The target was a cupin from Pseudomonadota: MDNISYKVLLRTDRSWDGECYDPYPSGPPELSLLRYEIPPRAVVPWHRHFAPCVGMVVSGTLHVESRSGLWRVLEAGDALPEMVETAYRGIAGDEPVVVLVFHAGVKGMPTTIFDSP

The starting binder was a nanobody, numbered sequentially along its chain: EVQLVESGGGLVQAGGSLRLFCAASGFTVSDYWMSWLRQAPGKRREWVALISDAGYAFYADSVKDRFTISRDNAKNTVSLQMNSLKPEDTAIYFCARGDDLGGVYAVYEIKYWGQGTQVTVSS

All structures and changes in binding described here came from computational prediction, not from laboratory measurement.

## Variant 1: position 103

Modelling suggested that tyrosine in place of the binder's Gly103 greatly hindered recognition of the target. In the starting design, which remained the reference, this CDR3 glycine hydrogen-bonded through its backbone to the target's Thr111 and Thr112. The variant had no reliable pose, but such close backbone pairing may leave little room for a side chain.

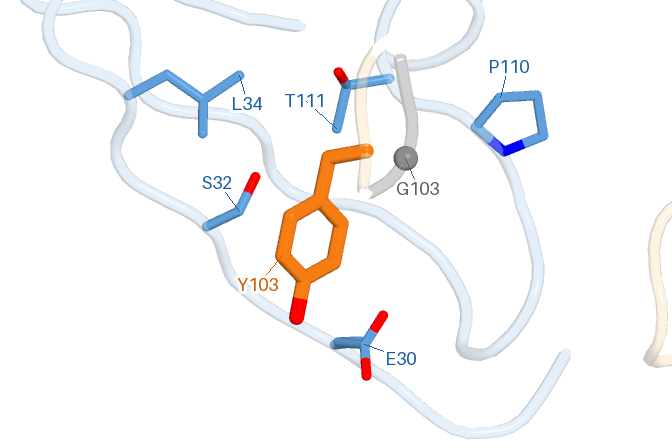
Tyrosine (new, orange) in place of Gly103 (old, gray), with target residues in blue, including Leu34, Pro110 and Thr111. Each close-up shows one of several predicted models, with close polar atoms joined by dashes; the text goes by what most predictions agree on, which may be fewer bonds.

## Variant 2: positions 53 and 108

With glycine in place of Asp53 and isoleucine in place of Tyr108, predicted recognition was far poorer. Asp53 had only grazed the target's Gly108, whereas Tyr108 had rested against its Phe114. The complex could not be modelled with confidence, and neither mutation could be blamed alone.

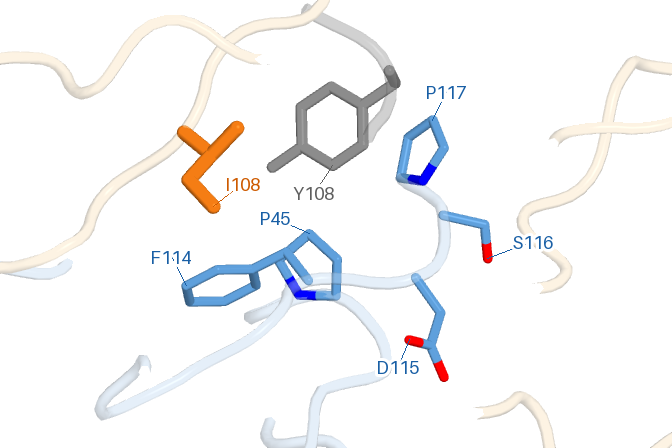
Isoleucine in place of Tyr108, overlaid on the reference pose, near target Pro45 and Phe114 to Pro117.

## Variant 3: position 58

Once tyrosine stood in place of Phe58, the complex was predicted to be less stable. This CDR2 phenylalanine had lain against the target's Phe50, Met109, Pro110 and Ile113. An added hydroxyl may be costly in such nonpolar surroundings, though no dependable pose emerged to confirm that.

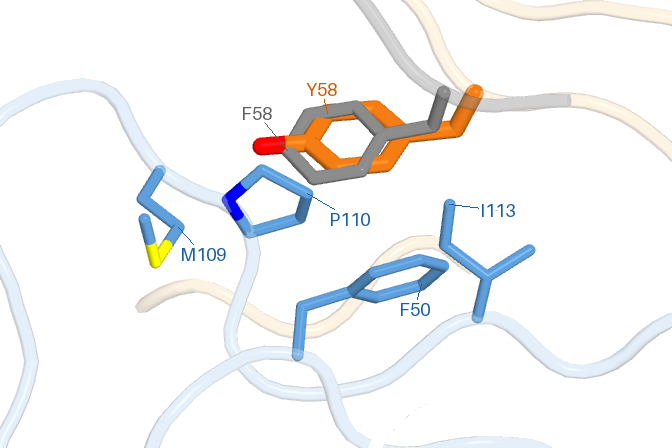
Tyrosine in place of Phe58, beside target Phe50, Met109, Pro110 and Ile113.

## Variant 4: position 52

The model indicated that arginine in place of Ser52 severely hindered recognition. The small CDR2 serine had hydrogen-bonded to the backbone of the target's Gly108. A long, charged side chain probably could not fit the same space, although the variant's placement was uncertain.

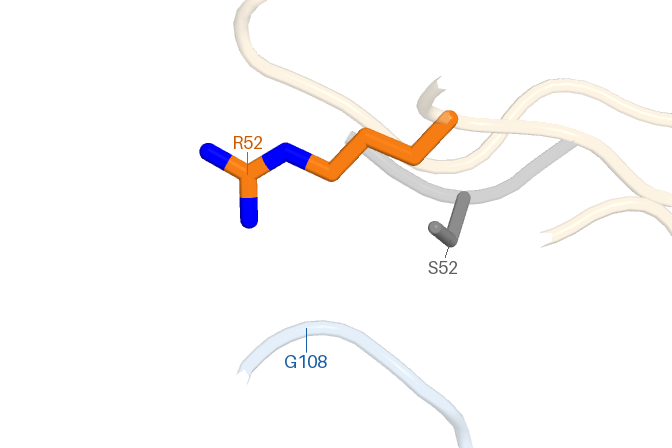
Arginine in place of Ser52, overlaid on the reference pose, near target Gly108.

## Variant 5: positions 58 and 104

In the variant with valine in place of Phe58 and isoleucine in place of Val104, predicted recognition was better. Val58 kept the target's Phe50 and Pro110 but gave up Met109 and Ile113. Ile104, one carbon larger than valine, retained the target's Phe114 and also reached Leu34 and Tyr36.

Elsewhere, binder Arg44 gained a hydrogen bond to the backbone of target Pro117, binder Trp47 traded target Asp115 for Phe50, and binder Asp61 lost its salt bridge to target Arg48. Broader hydrophobic packing at 104 plausibly helped, but neither mutation was tested alone. Both entered the new reference.

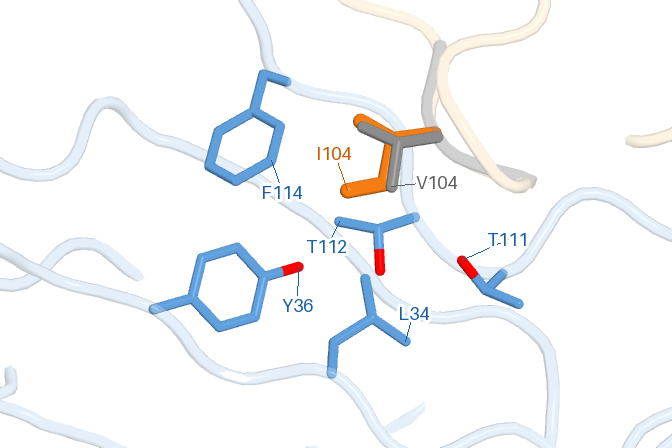
Isoleucine in place of Val104, with target residues including Leu34, Tyr36 and Phe114.

## Variant 6: positions 52 and 108

With glycine in place of Ser52 and phenylalanine in place of Tyr108, the modelled complex was less stable. Phe108 added the target's Pro45 and Ser116 to contacts with Phe114 and Pro117, but Gly52 lost the hydrogen bond to target Gly108. That loss may have outweighed the new packing, though several framework contacts also shifted.

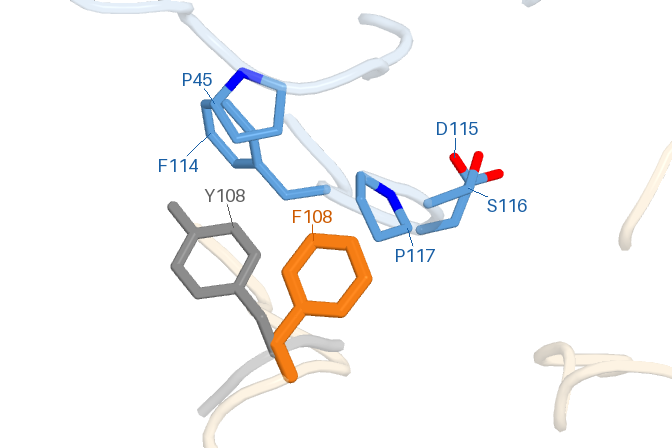
Phenylalanine in place of Tyr108, near target Pro45 and Phe114 to Pro117.

## Variant 7: position 102

The prediction was that arginine in place of Gly102 hindered recognition. Glycine had brushed the target's Thr111, while arginine found no lasting partner. The cost may have been indirect: binder Arg44 lost its hydrogen bond and approached the like-charged target Arg67, and Ile104 parted from target Tyr36.

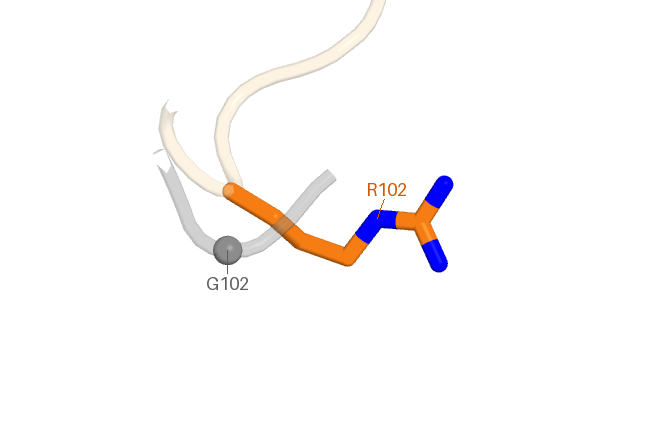
Arginine in place of Gly102, with no target residue close enough to draw.

## Variant 8: position 103

With serine in place of Gly103, computed recognition was much poorer, and no trustworthy pose was found. Since even a small side chain was costly, pairing with the target's Thr111 and Thr112 may depend on the close approach or backbone angles that glycine allows.

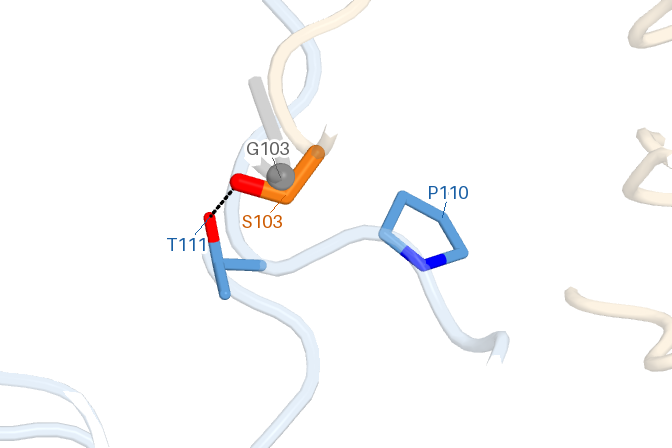
Serine in place of Gly103, beside target Pro110 and Thr111.

## Variant 9: position 58

After methionine was put in place of Val58, the complex was predicted to be less stable. Methionine kept the target's Phe50 and Pro110 and added Met109, so the contacts did not explain the decline. Touching more residues need not mean fitting better.

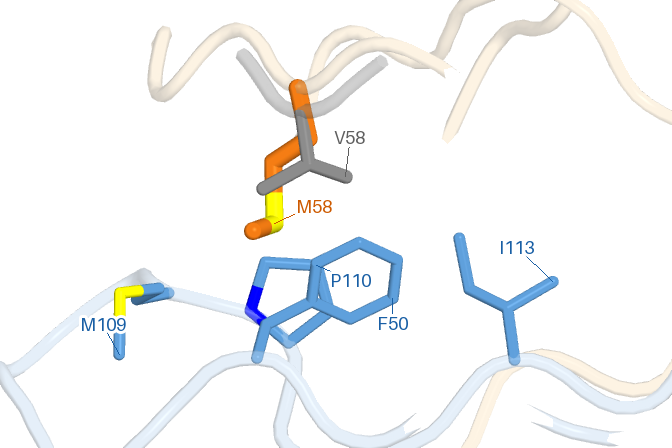
Methionine in place of Val58, near target Phe50, Met109, Pro110 and Ile113.

## Variant 10: positions 106 and 108

Modelling suggested that leucine in place of Ala106, together with histidine in place of Tyr108, left recognition about the same. Leu106 settled against the target's Phe114, while His108 let go of that ring and kept only Pro117. A gain and a loss may have cancelled, and the reference was unchanged.

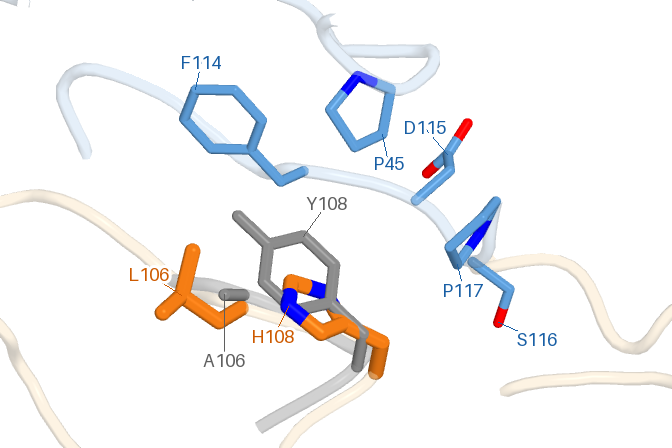
Leucine in place of Ala106 and histidine in place of Tyr108, near target Pro45 and Phe114 to Pro117.

## Variant 11: position 106

In the variant with isoleucine in place of Ala106, predicted recognition was better. Alanine had scarcely reached the target's Phe114, whereas isoleucine packed against it. Branched, nonpolar isoleucine favors extended backbones and probably covered the ring more fully. Binder Tyr108 also gained target Asp115 and Ser116, although Arg44 lost its bond to target Pro117 and Ile104 lost target Tyr36. This became the reference.

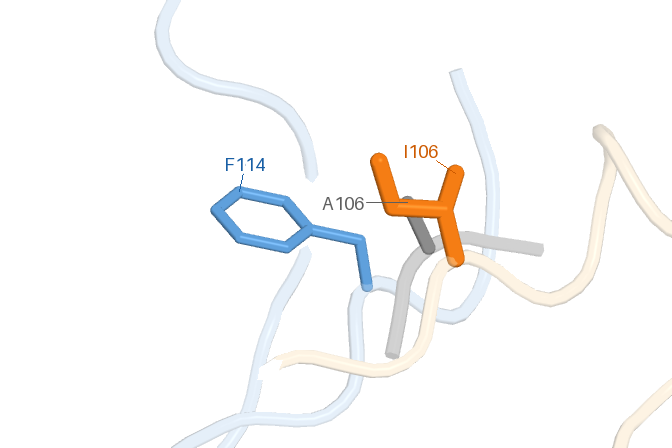
Isoleucine in place of Ala106, beside target Phe114.

## Variant 12: position 102

With asparagine in place of Gly102, the modelled complex was about equally stable. Both residues merely skimmed the target's Thr111, suggesting that this position contributed little directly. The reference kept glycine.

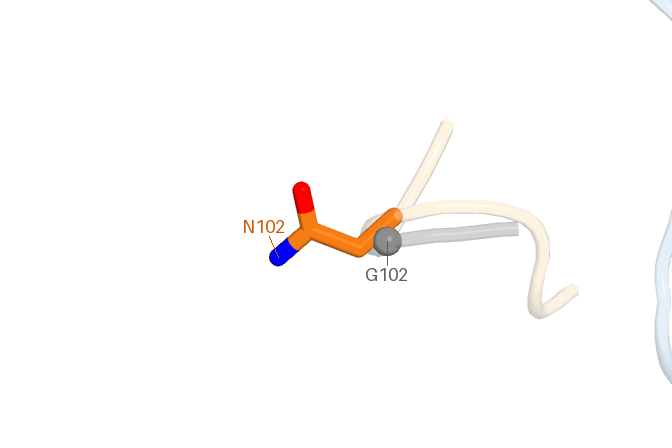
Asparagine in place of Gly102, with no target residue near enough to show.

## Variant 13: position 33

The model indicated that isoleucine in place of Trp33 strongly hindered recognition. The CDR1 tryptophan had rested on the target's Pro110, a favorable pairing of an aromatic face with a proline ring. Isoleucine, apparently too short, made no consistent contact. Binder Val58 also lost Pro110, and binder Lys64 stopped packing against target Glu85.

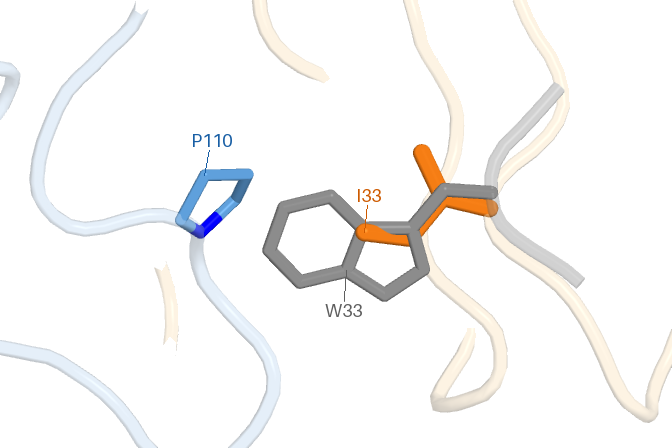
Isoleucine in place of Trp33, near target Pro110.

## Variant 14: position 107

With glycine in place of Val107, predicted recognition was far poorer. The backbone hydrogen bond to the target's Phe114 survived, but packing against Phe114 and Asp115 vanished. Among other shifts, binder Trp47 and Tyr56 lost target Phe50 and Val106, respectively. Valine probably both filled space and steadied an extended backbone.

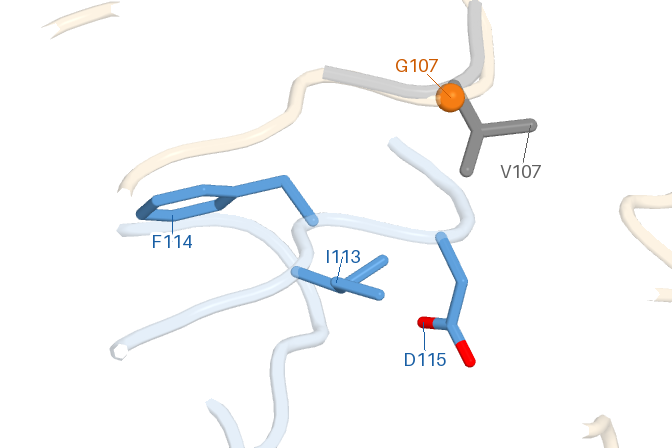
Glycine in place of Val107, beside target Ile113, Phe114 and Asp115.

## Variant 15: positions 59 and 103

Once leucine stood in place of Tyr59 and alanine in place of Gly103, the computed complex was much less stable. Position 59 lost a marginal contact with the target's Phe50, while Ala103 preserved the backbone hydrogen bonds. These contacts hardly explained so large a drop. It fitted the preference for glycine at 103, but Leu59 may have contributed.

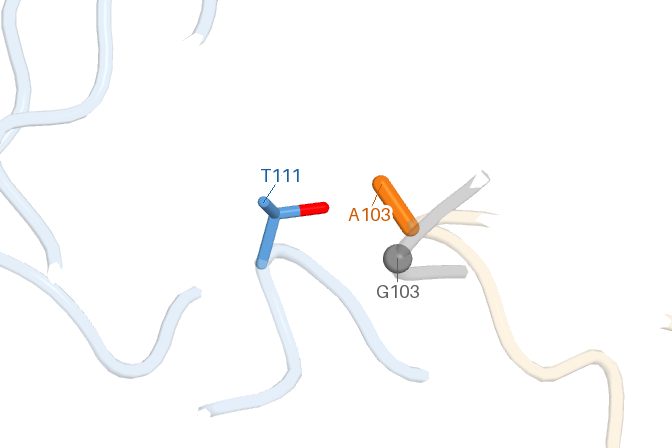
Alanine in place of Gly103, next to target Thr111.

## Variant 16: position 103

On the current reference, tyrosine in place of Gly103 was predicted to hinder recognition. Tyrosine leaned on the target's Thr111 and kept the backbone bond to Thr112, but the hydrogen bonds to Thr111 disappeared. The new packing apparently did not repay the lost pairing.

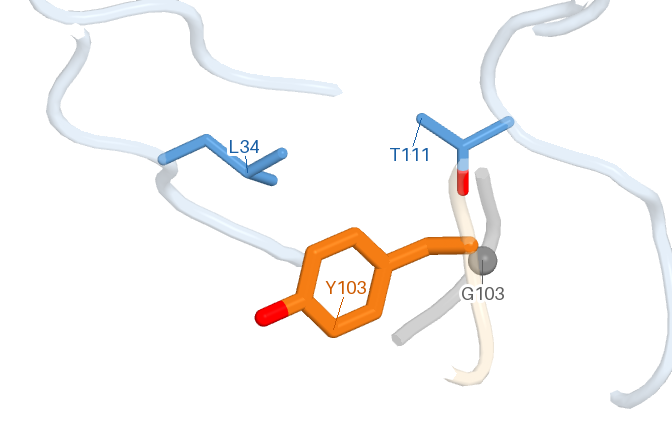
Tyrosine in place of Gly103, near target Leu34 and Thr111.

## Variant 17: position 108

In the variant with phenylalanine in place of Tyr108, predicted recognition was better. The ring kept the target's Phe114 through Pro117 and added Pro45, although binder Lys64 packed less against target Glu85. Shedding the hydroxyl may have suited the nonpolar proline. This became the reference, and suggested in hindsight that Gly52 had been the liability in variant 6.

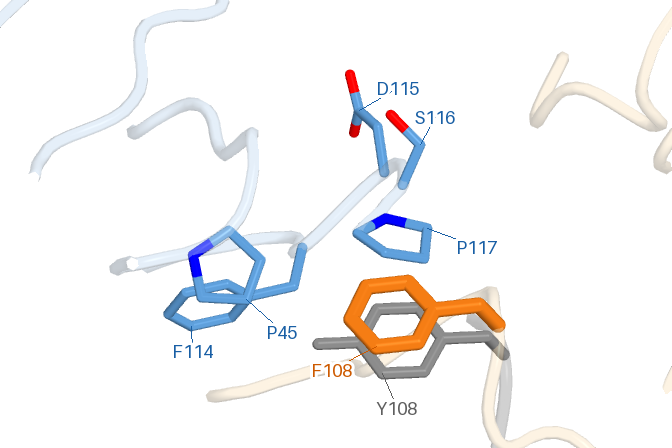
Phenylalanine in place of Tyr108, beside target Pro45 and Phe114 to Pro117.

## Variant 18: position 105

With valine in place of Tyr105, the complex was predicted to be less stable. Backbone hydrogen bonds to the target's Thr112 and Phe114 persisted, but contact with Ile113 was lost, suggesting that the larger side chain's reach mattered too.

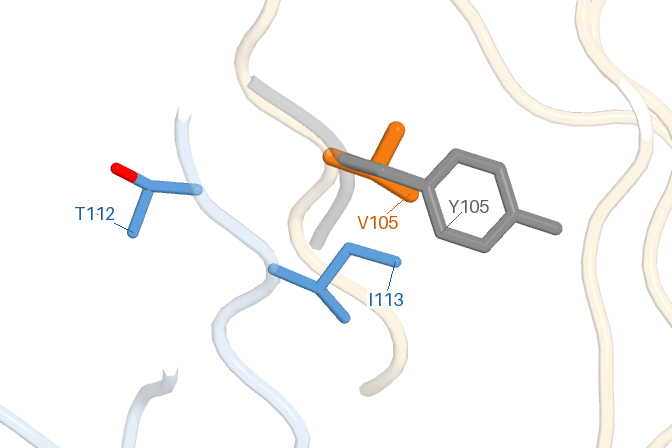
Valine in place of Tyr105, near target Thr112 and Ile113.

## What the predictions favored

Variant 17 ranked best overall, with predicted binding far better than that of the starting design. It carried Val58, Ile104, Ile106 and Phe108: EVQLVESGGGLVQAGGSLRLFCAASGFTVSDYWMSWLRQAPGKRREWVALISDAGYAVYADSVKDRFTISRDNAKNTVSLQMNSLKPEDTAIYFCARGDDLGGIYIVFEIKYWGQGTQVTVSS

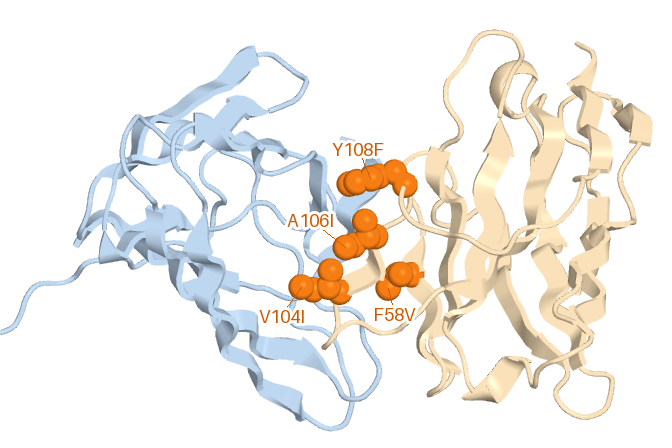
The whole final complex, with the target pale blue, the binder pale orange and side chains that differ from the start as orange spheres.

The predictions favored a CDR3 that paired its backbone with the target's Thr111 to Phe114 through Gly103, Tyr105 and Val107. Nonpolar side chains surrounded that pairing: branched Ile104, Ile106 and Val107 gathered on target Phe114, while Phe108 extended to target Pro45 and Pro117. The ring of Tyr105 covered target Ile113.

At the neighboring target loop, they favored the broad ring of binder Trp33 on Pro110 and the small hydroxyl of binder Ser52 bonded to Gly108. At binder position 58, compact, nonpolar valine served against target Phe50 and Pro110, though it arrived together with Ile104.

The predictions argued against each side chain tried at binder position 103, arginine at 52 or 102, tyrosine or methionine at 58, and smaller residues at 33, 105 or 107, even where backbone hydrogen bonds survived.